Substitutions in a minibinder against a bacterial VOC family protein

The target is a bacterial protein of the vicinal oxygen chelate (VOC) family, possibly a single domain of it. Its binding site lies toward the C-terminal end and combines helix, strand and loop surfaces.

Target sequence: MKNLSQVDHVAIQTTNIKSTISWYENYFSCEIIFEDKTWALLKFKNINIALVNPNEHPPHIAFKVDNIFEHGKPSTHRDGVNYIYKKDDFGNVFELVENIKI

Starting minibinder, 82 residues: SLTLKQYVDDAVELYEEQLAAAKSPKEKAILRKKIDILKNHPALQEAAKNPNVRPVGMAVVADKNGKVTLLGRWKVVPPSQQ

The two are predicted to dock like this:
């Protein structure tokens, strides 16, 4: 069996983080991993959904890596997770994040 | 692939830069705890002495109460597989 990469989350945009959290918690069963004024992370059974302010983050897919420093100098999210944004050859933004298994 | 020691050194450097730029006491306290665990965690420090040890899914995280935890693990990778 091939050793496949893992997706951490899909990020969708919203201008109202709190209201969007409430909508997803009402419609689905999920847990809040992190929430502040500009973004949130919702835990689902198989992957996470990030809610991001469109003024601060593009829509993106994030992938887990074993050692973020192999990919460059990371930035740190307010939840403490180190990350690197990259762009593929086709203009799509994706994110590399530290592997957090909690 | 980078060694566990290189991970520790790179992570300390990052958090020391952030500490120097940090403005809030809460942010500074969390960053000091992250640096402290990386420098002083007994099992991590012992494993990092071995140049054949590699990080596996490592992160240093803080919860909402400011408690800092080292996540992930490390493994020995024989030189023939490096």
């Amino acid at each position: 069996m091939k050793n496949l990469s893992q997706v951490d989350h899909v990020a969708i945009q919203t201008t109202n983080i709190k209201s969007t959290i409430s909508w997803y918690e009402n419609y689905f069963s999920c847990e809040i991993i992190f929430e502040d004024k500009t973004w949130a992370l919702l835990k689902f059974k198989n992957i996470n959904i990030a809610l991001v302010n469109p003024n601060e983050h593009p829509p993106h897919i994030a992938f887990k890596v074993d050692n973020i420093f192999e990919h460059g100098k990371p930035s740190t999210h307010r939840d403490g997770v180190n990350y690197i944004y990259k762009k593929d050859d086709f203009g799509n933004v994706f994110e590399l994040v530290e592997n957090i298994k909690i | 692939s980078l060694t566990l020691k290189q991970y520790v050194d790179d992570a300390v450097e990052l958090y020391e830069e952030q500490l120097a730029a940090a403005k809030s006491p809460k942010e500074k306290a969390i960053l000091r705890k992250k640096i402290d665990i990386l420098k002083n965690h007994p099992a991590l420090q012992e494993a990092a002495k071995n140049p054949n040890v590699r990080p596996v899914g490592m992160a240093v995280v803080a919860d909402k109460n400011g408690k800092v935890t080292l996540l992930g693990r490390w493994k020995v990778v024989p030189p023939s597989q490096q």

On the target, the site includes helical Phe69 and Glu70, strand residues Thr76, Gly80, Val81 and Asn82, and loop residues Val65 to Asn67, Lys73, Pro74, Asp79 and Glu98 to Lys101. Each variant is made from the current lead, initially the starting design. All structures and changes in binding described here are computed, not measured.

Q: What does D10E, in the binder's first helix, do?

A: Predicted binding is reduced. Binder Asp10 rests against target Phe69. Glutamate keeps the charge but adds a methylene group, so length may matter here, though the variant cannot be placed reliably enough to tell. The starting design remains the current lead.

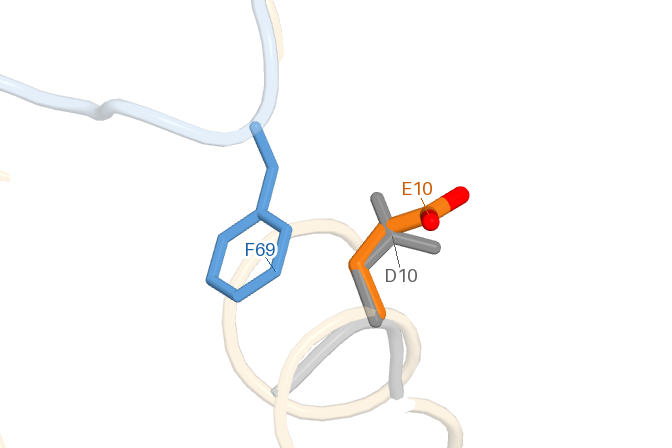
D10E beside target Phe69, with the old side chain gray, the new one orange and the target's residues blue. Throughout, dashed lines are the polar contacts of just the one model drawn; a bond that most other predictions lack is treated as absent in the text.

Q: How do D10L and Q18R, both in the first helix, fare together?

A: The modelled interaction gets weaker, and both are dropped. The binder gives up the aspartate beside target Phe69 and the glutamine that hydrogen-bonds to target Thr76. Where the hydrophobic leucine and the long, positive arginine settle is uncertain, and neither can be blamed alone.

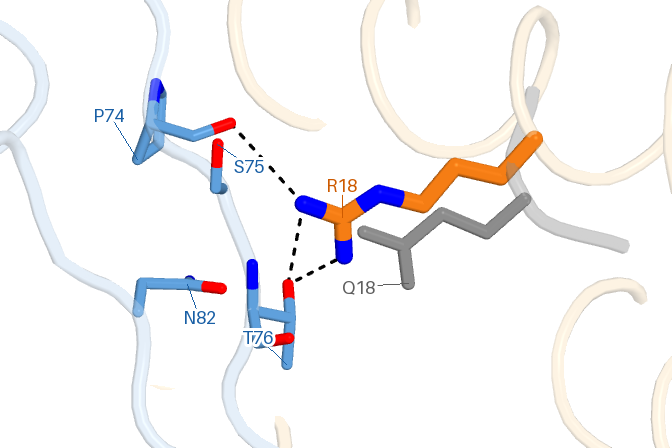
Q18R with target Pro74, Ser75, Thr76 and Asn82.

Q: What follows from Y7D, earlier in the same helix?

A: Predicted binding is greatly reduced, so Tyr7 stays. This binder residue lies against target Asn67 and Phe69. The variant has no dependable bound arrangement, but a short, charged aspartate is probably a poor replacement for a broad ring covering those residues.

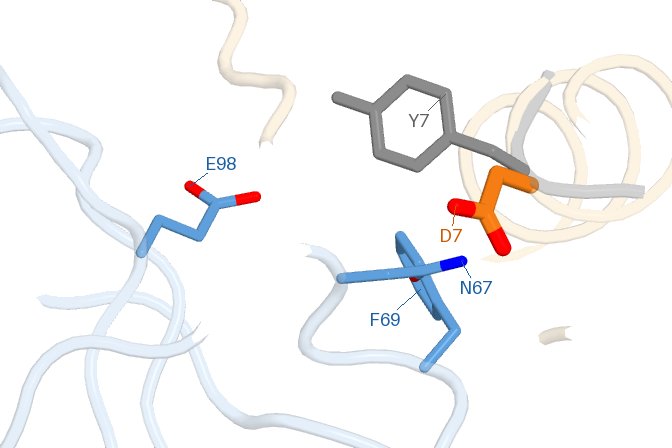
Y7D laid onto the earlier design's pose, with target Asn67, Phe69 and Glu98.

Q: What is the effect of L2N, in the binder's N-terminal loop?

A: Predicted binding is improved, and this variant becomes the current lead. Like leucine, Asn2 touches target Glu70 and hydrogen-bonds to it through the binder backbone. These unchanged contacts do not explain the gain, although a polar amide may suit a charged neighbour better.

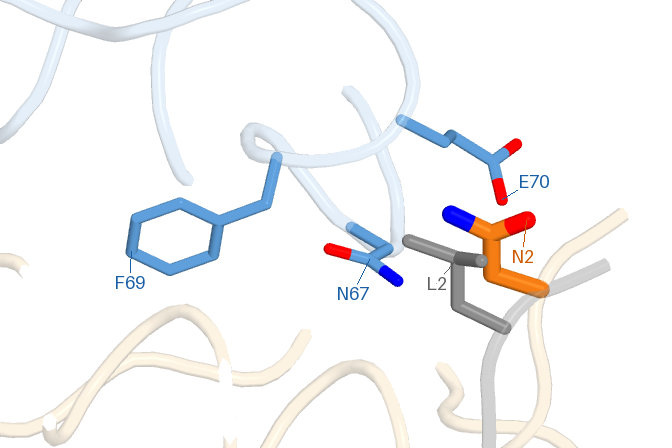
L2N with target Asn67, Phe69 and Glu70.

Q: How does L14F, in the first helix, compare with the current lead?

A: The modelled interaction gets stronger, and Phe14 is carried forward with Asn2. Binder Leu14 contacts only target Phe69, whereas phenylalanine also reaches Pro74 and Asn82. The larger, flat ring seems to fill this surface better, outweighing the loss of a backbone-to-backbone hydrogen bond between binder Gly57 and target Asp66.

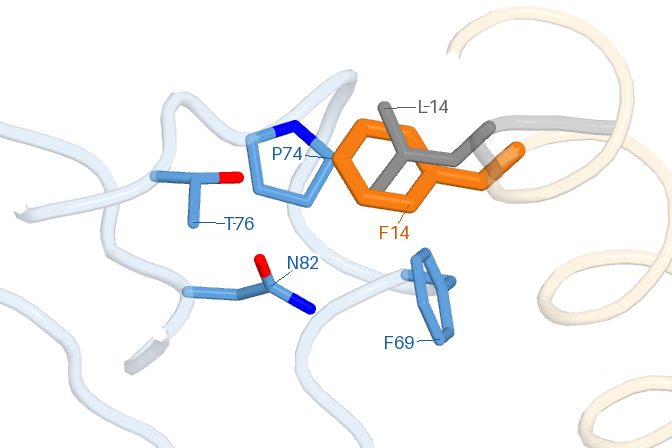
L14F with target Phe69, Pro74, Thr76 and Asn82.

Q: What happens with N2T in the N-terminal loop plus Y15N in the first helix?

A: The pair reduces predicted binding and is set aside. Binder Thr2 keeps the earlier contacts and adds hydrogen bonds to target Asn67 and Glu70. However, the bond from binder Tyr15 to target Asn82 disappears, the shorter Asn15 finds no steady partner, and binder Gln18 loses its bond to target Thr76. The losses along the helix plausibly outweigh the gains, but neither substitution is tested alone.

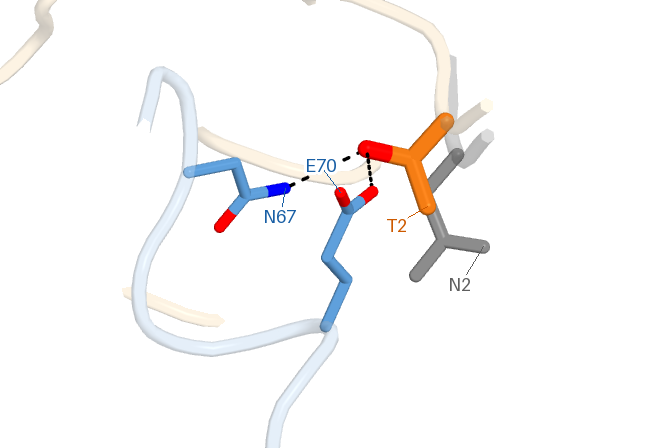
N2T with target Asn67 and Glu70.

Q: What does P55V, in the binder's first strand, do?

A: The modelled interaction gets much weaker, and Pro55 is retained. Valine touches target Asn67 as proline does, and binder Asn2 even gains a hydrogen bond to that residue, so the contacts leave the result unexplained. Proline's rigid ring may help position the nearby binder backbone that meets target Asp66.

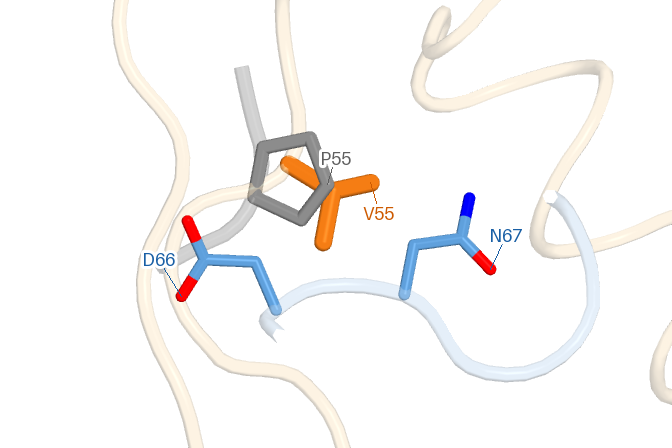
P55V with target Asp66 and Asn67.

Q: How does A59Y, in the second strand, fare?

A: Predicted binding is reduced, so Ala59 stays. Tyrosine extends alanine's contact with target Glu98 to Asn99 and Ile100, and binder Gly57 regains its backbone-to-backbone bond with target Asp66. Yet binder Leu71 loses its packing against target Ile100. The bulky ring may displace existing packing instead of adding to it.

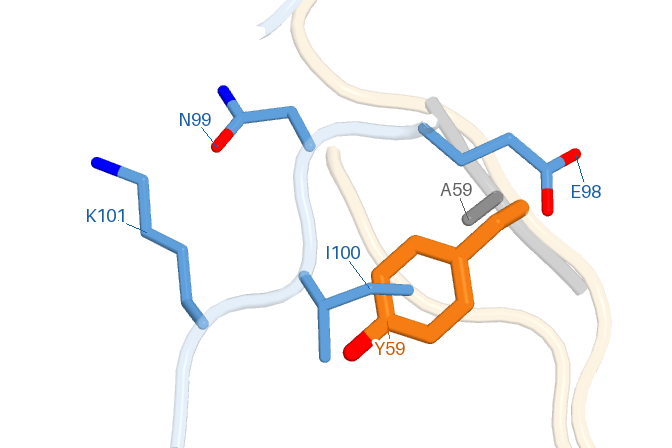
A59Y with target Glu98, Asn99, Ile100 and Lys101.

Q: What comes of combining the loop substitutions N2L and G57K?

A: Predicted binding is sharply reduced, and neither is kept. Binder Leu2 still touches target Glu70 but lacks the backbone hydrogen bond. Binder Lys57 keeps glycine's backbone bond to target Asp66 and adds contact with target Asn99. Undoing L2N probably costs something, and the other loop may need glycine's backbone freedom, but their shares cannot be separated.

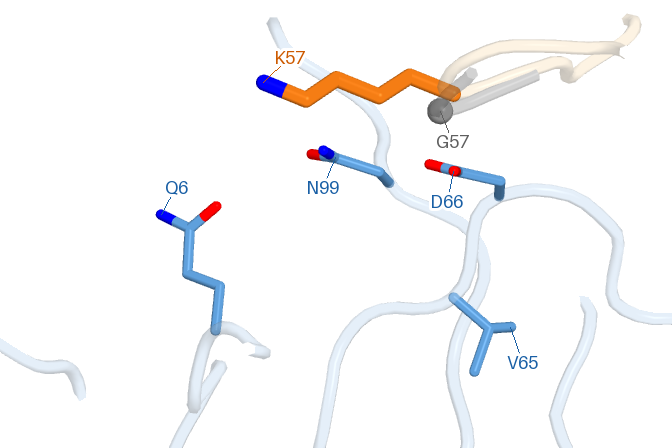
G57K with target Gln6, Val65, Asp66 and Asn99.

Q: What is the effect of E17Q, in the first helix?

A: Predicted binding is essentially unchanged, and the current lead stands. The salt bridge from binder Glu17 to target Lys73 becomes a hydrogen bond from neutral glutamine. The charge pair seems to add little, as is common when water competes for both partners.

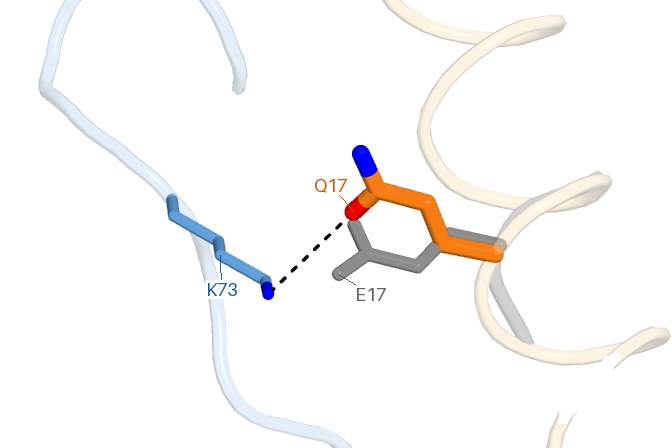
E17Q with target Lys73.

Q: What follows from F14S, in the same helix?

A: The modelled interaction gets far weaker, so Phe14 stays. Serine still touches target Phe69 but no longer reaches Pro74 or Asn82. With phenylalanine ahead of leucine and small, polar serine well behind phenylalanine, this position appears to reward a large hydrophobic surface.

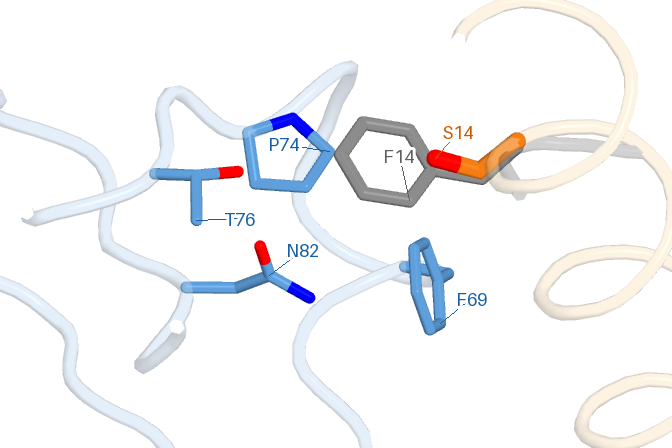
F14S with target Phe69, Pro74, Thr76 and Asn82.

Q: How does A11L, a helical turn earlier, compare?

A: It greatly reduces predicted binding and is dropped. Binder Ala11 sits against target Phe69, while the leucine variant has no reliable placement. A reasonable inference is that the helix approaches too closely here to accommodate a much larger side chain.

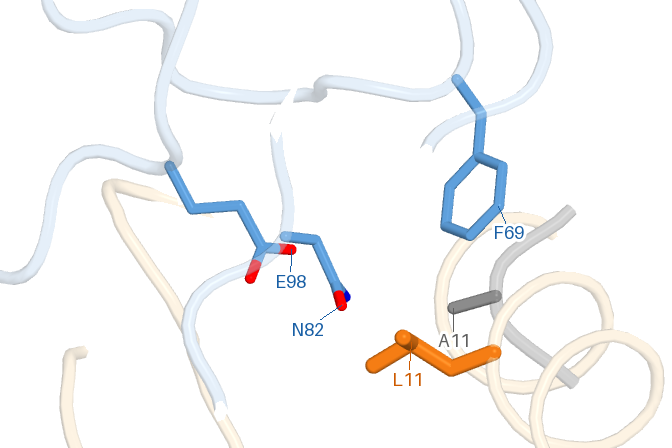
A11L with target Phe69, Asn82 and Glu98.

Q: What does E17Y, in the first helix, do?

A: The modelled interaction stays about as strong, and Glu17 is retained. Tyrosine trades the salt bridge for packing against target Lys73, and binder Val61 gains contact with target Ile102. Since an acid, an amide and an aromatic ring fare alike, position 17 looks tolerant.

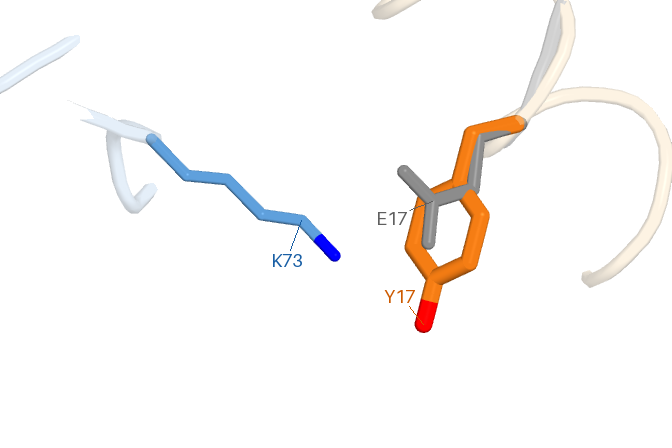
E17Y with target Lys73.

Q: What happens with A11V, also in the first helix?

A: Predicted binding is much reduced, so Ala11 stays against target Phe69. Valine's contacts cannot be assigned with confidence. It is smaller than leucine but still bulkier than alanine, which supports the idea of a tight fit. Its branching near the backbone also suits helices less well.

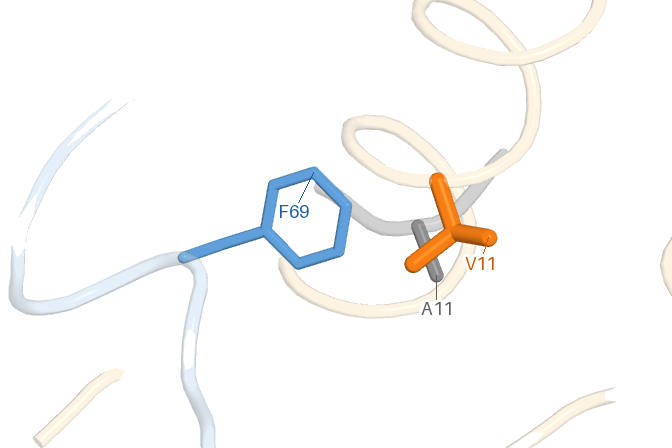
A11V with target Phe69.

Q: How do V61F in the second strand and L71E in the third fare together?

A: Predicted binding is improved, and both enter the current lead. Binder Val61 contacts target Ile100, and Phe61 reaches target Gly80 as well. Binder Leu71 lies against target Ile100 and Ile102, whereas Glu71 only grazes target Asn99 and Lys101. Binder Ala59 also gains contact with target Ile100. The ring may improve packing while the acid suits the nearby lysine, but the credit belongs to the pair.

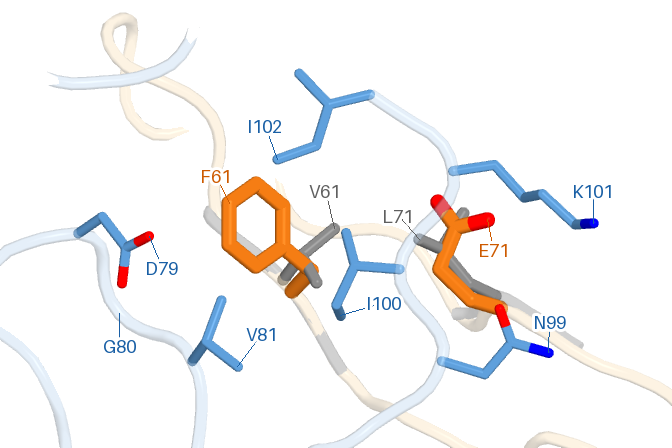
V61F and L71E with target Asp79 to Val81 and Asn99 to Ile102.

Q: What comes of P55F in the first strand with E71D in the third?

A: The modelled interaction gets much weaker, and both are discarded. Binder Phe55 touches target Asp66 as well as Asn67. Binder Asp71 replaces a glancing contact with packing against target Ile100 and a hydrogen bond to the backbone of target Lys101. However, binder Gly57 loses its backbone bond to target Asp66. Removing proline may disturb the local backbone, which would fit P55V, though E71D could contribute.

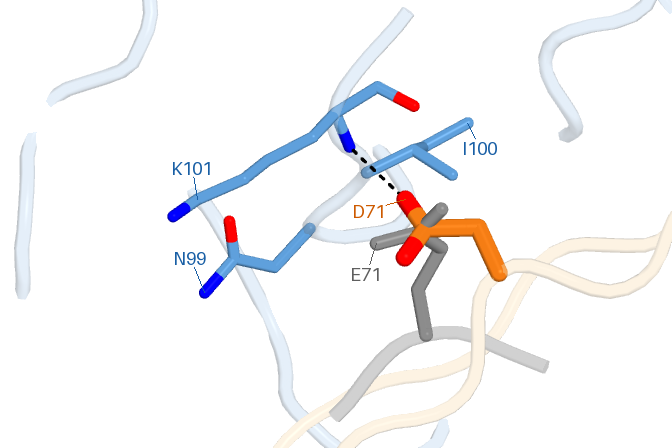
E71D with target Asn99, Ile100 and Lys101.

Q: What is the effect of pairing Y7F and F14E in the first helix?

A: Predicted binding is greatly reduced, and the current lead stands. No trustworthy bound arrangement emerges. Binder position 7 loses its hydroxyl near target Asn67 and Phe69, and a charge replaces the ring that covers target Phe69, Pro74 and Asn82. F14S makes the latter change a likely cause, but Y7F cannot be assumed harmless.

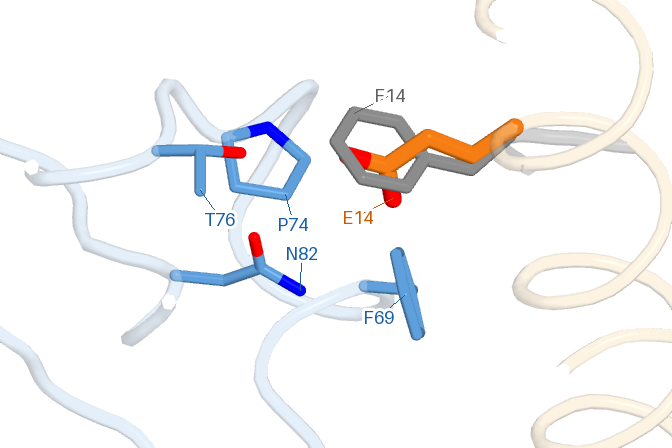
F14E laid onto the earlier design's pose, with target Phe69, Pro74, Thr76 and Asn82.

Q: What does K34E, in the binder's second helix, do?

A: It makes the modelled interaction far weaker and is not kept. Binder Lys34 only brushes target Gly80, and the variant's placement is uncertain, so contacts do not account for the loss. Reversing the charge might repel target Asp79 or unsettle the binder's own fold.

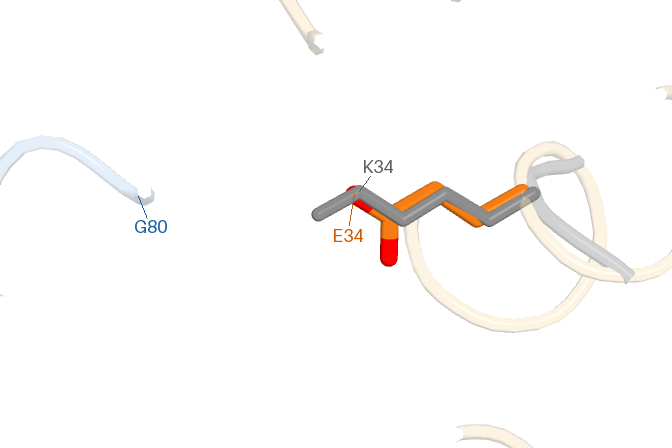
K34E laid onto the earlier design's pose, with target Gly80.

The best design overall carries L2N, L14F, V61F and L71E. Its predicted binding is greatly improved over the start, and its interface is modelled with confidence.

Final sequence: SNTLKQYVDDAVEFYEEQLAAAKSPKEKAILRKKIDILKNHPALQEAAKNPNVRPVGMAVFADKNGKVTLEGRWKVVPPSQQ

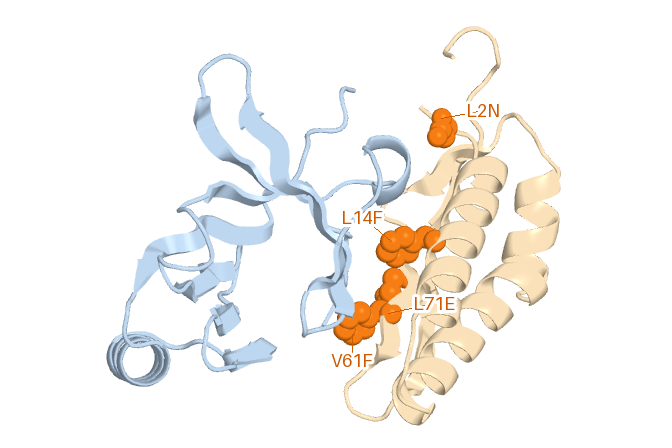
The whole final complex, with the target pale blue, the binder pale orange and side chains that differ from the start as orange spheres.

The predictions favor a binder helix fitted closely around target Phe69, with aromatic Tyr7, short Asp10, small Ala11 and a large ring at position 14 that also reaches target Pro74 and Asn82. Binder Tyr15 and Gln18 supply hydrogen bonds to target Asn82 and Thr76. Asparagine is preferred to leucine at binder position 2, while position 17 accepts varied chemistry.

Beyond the helix, they favor keeping binder Pro55 beside target Asn67, the backbone bonds from binder Gly57 and Met58 to target Asp66, and a small Ala59, with Phe61 and Glu71 as a pair near the target's Ile100 loop. They argue against bulk at binder positions 11 and 59, small polar or acidic replacements for the rings at 7 and 14, removing Pro55, and reversing the charge of Lys34. Added contacts alone do not ensure stronger predicted binding.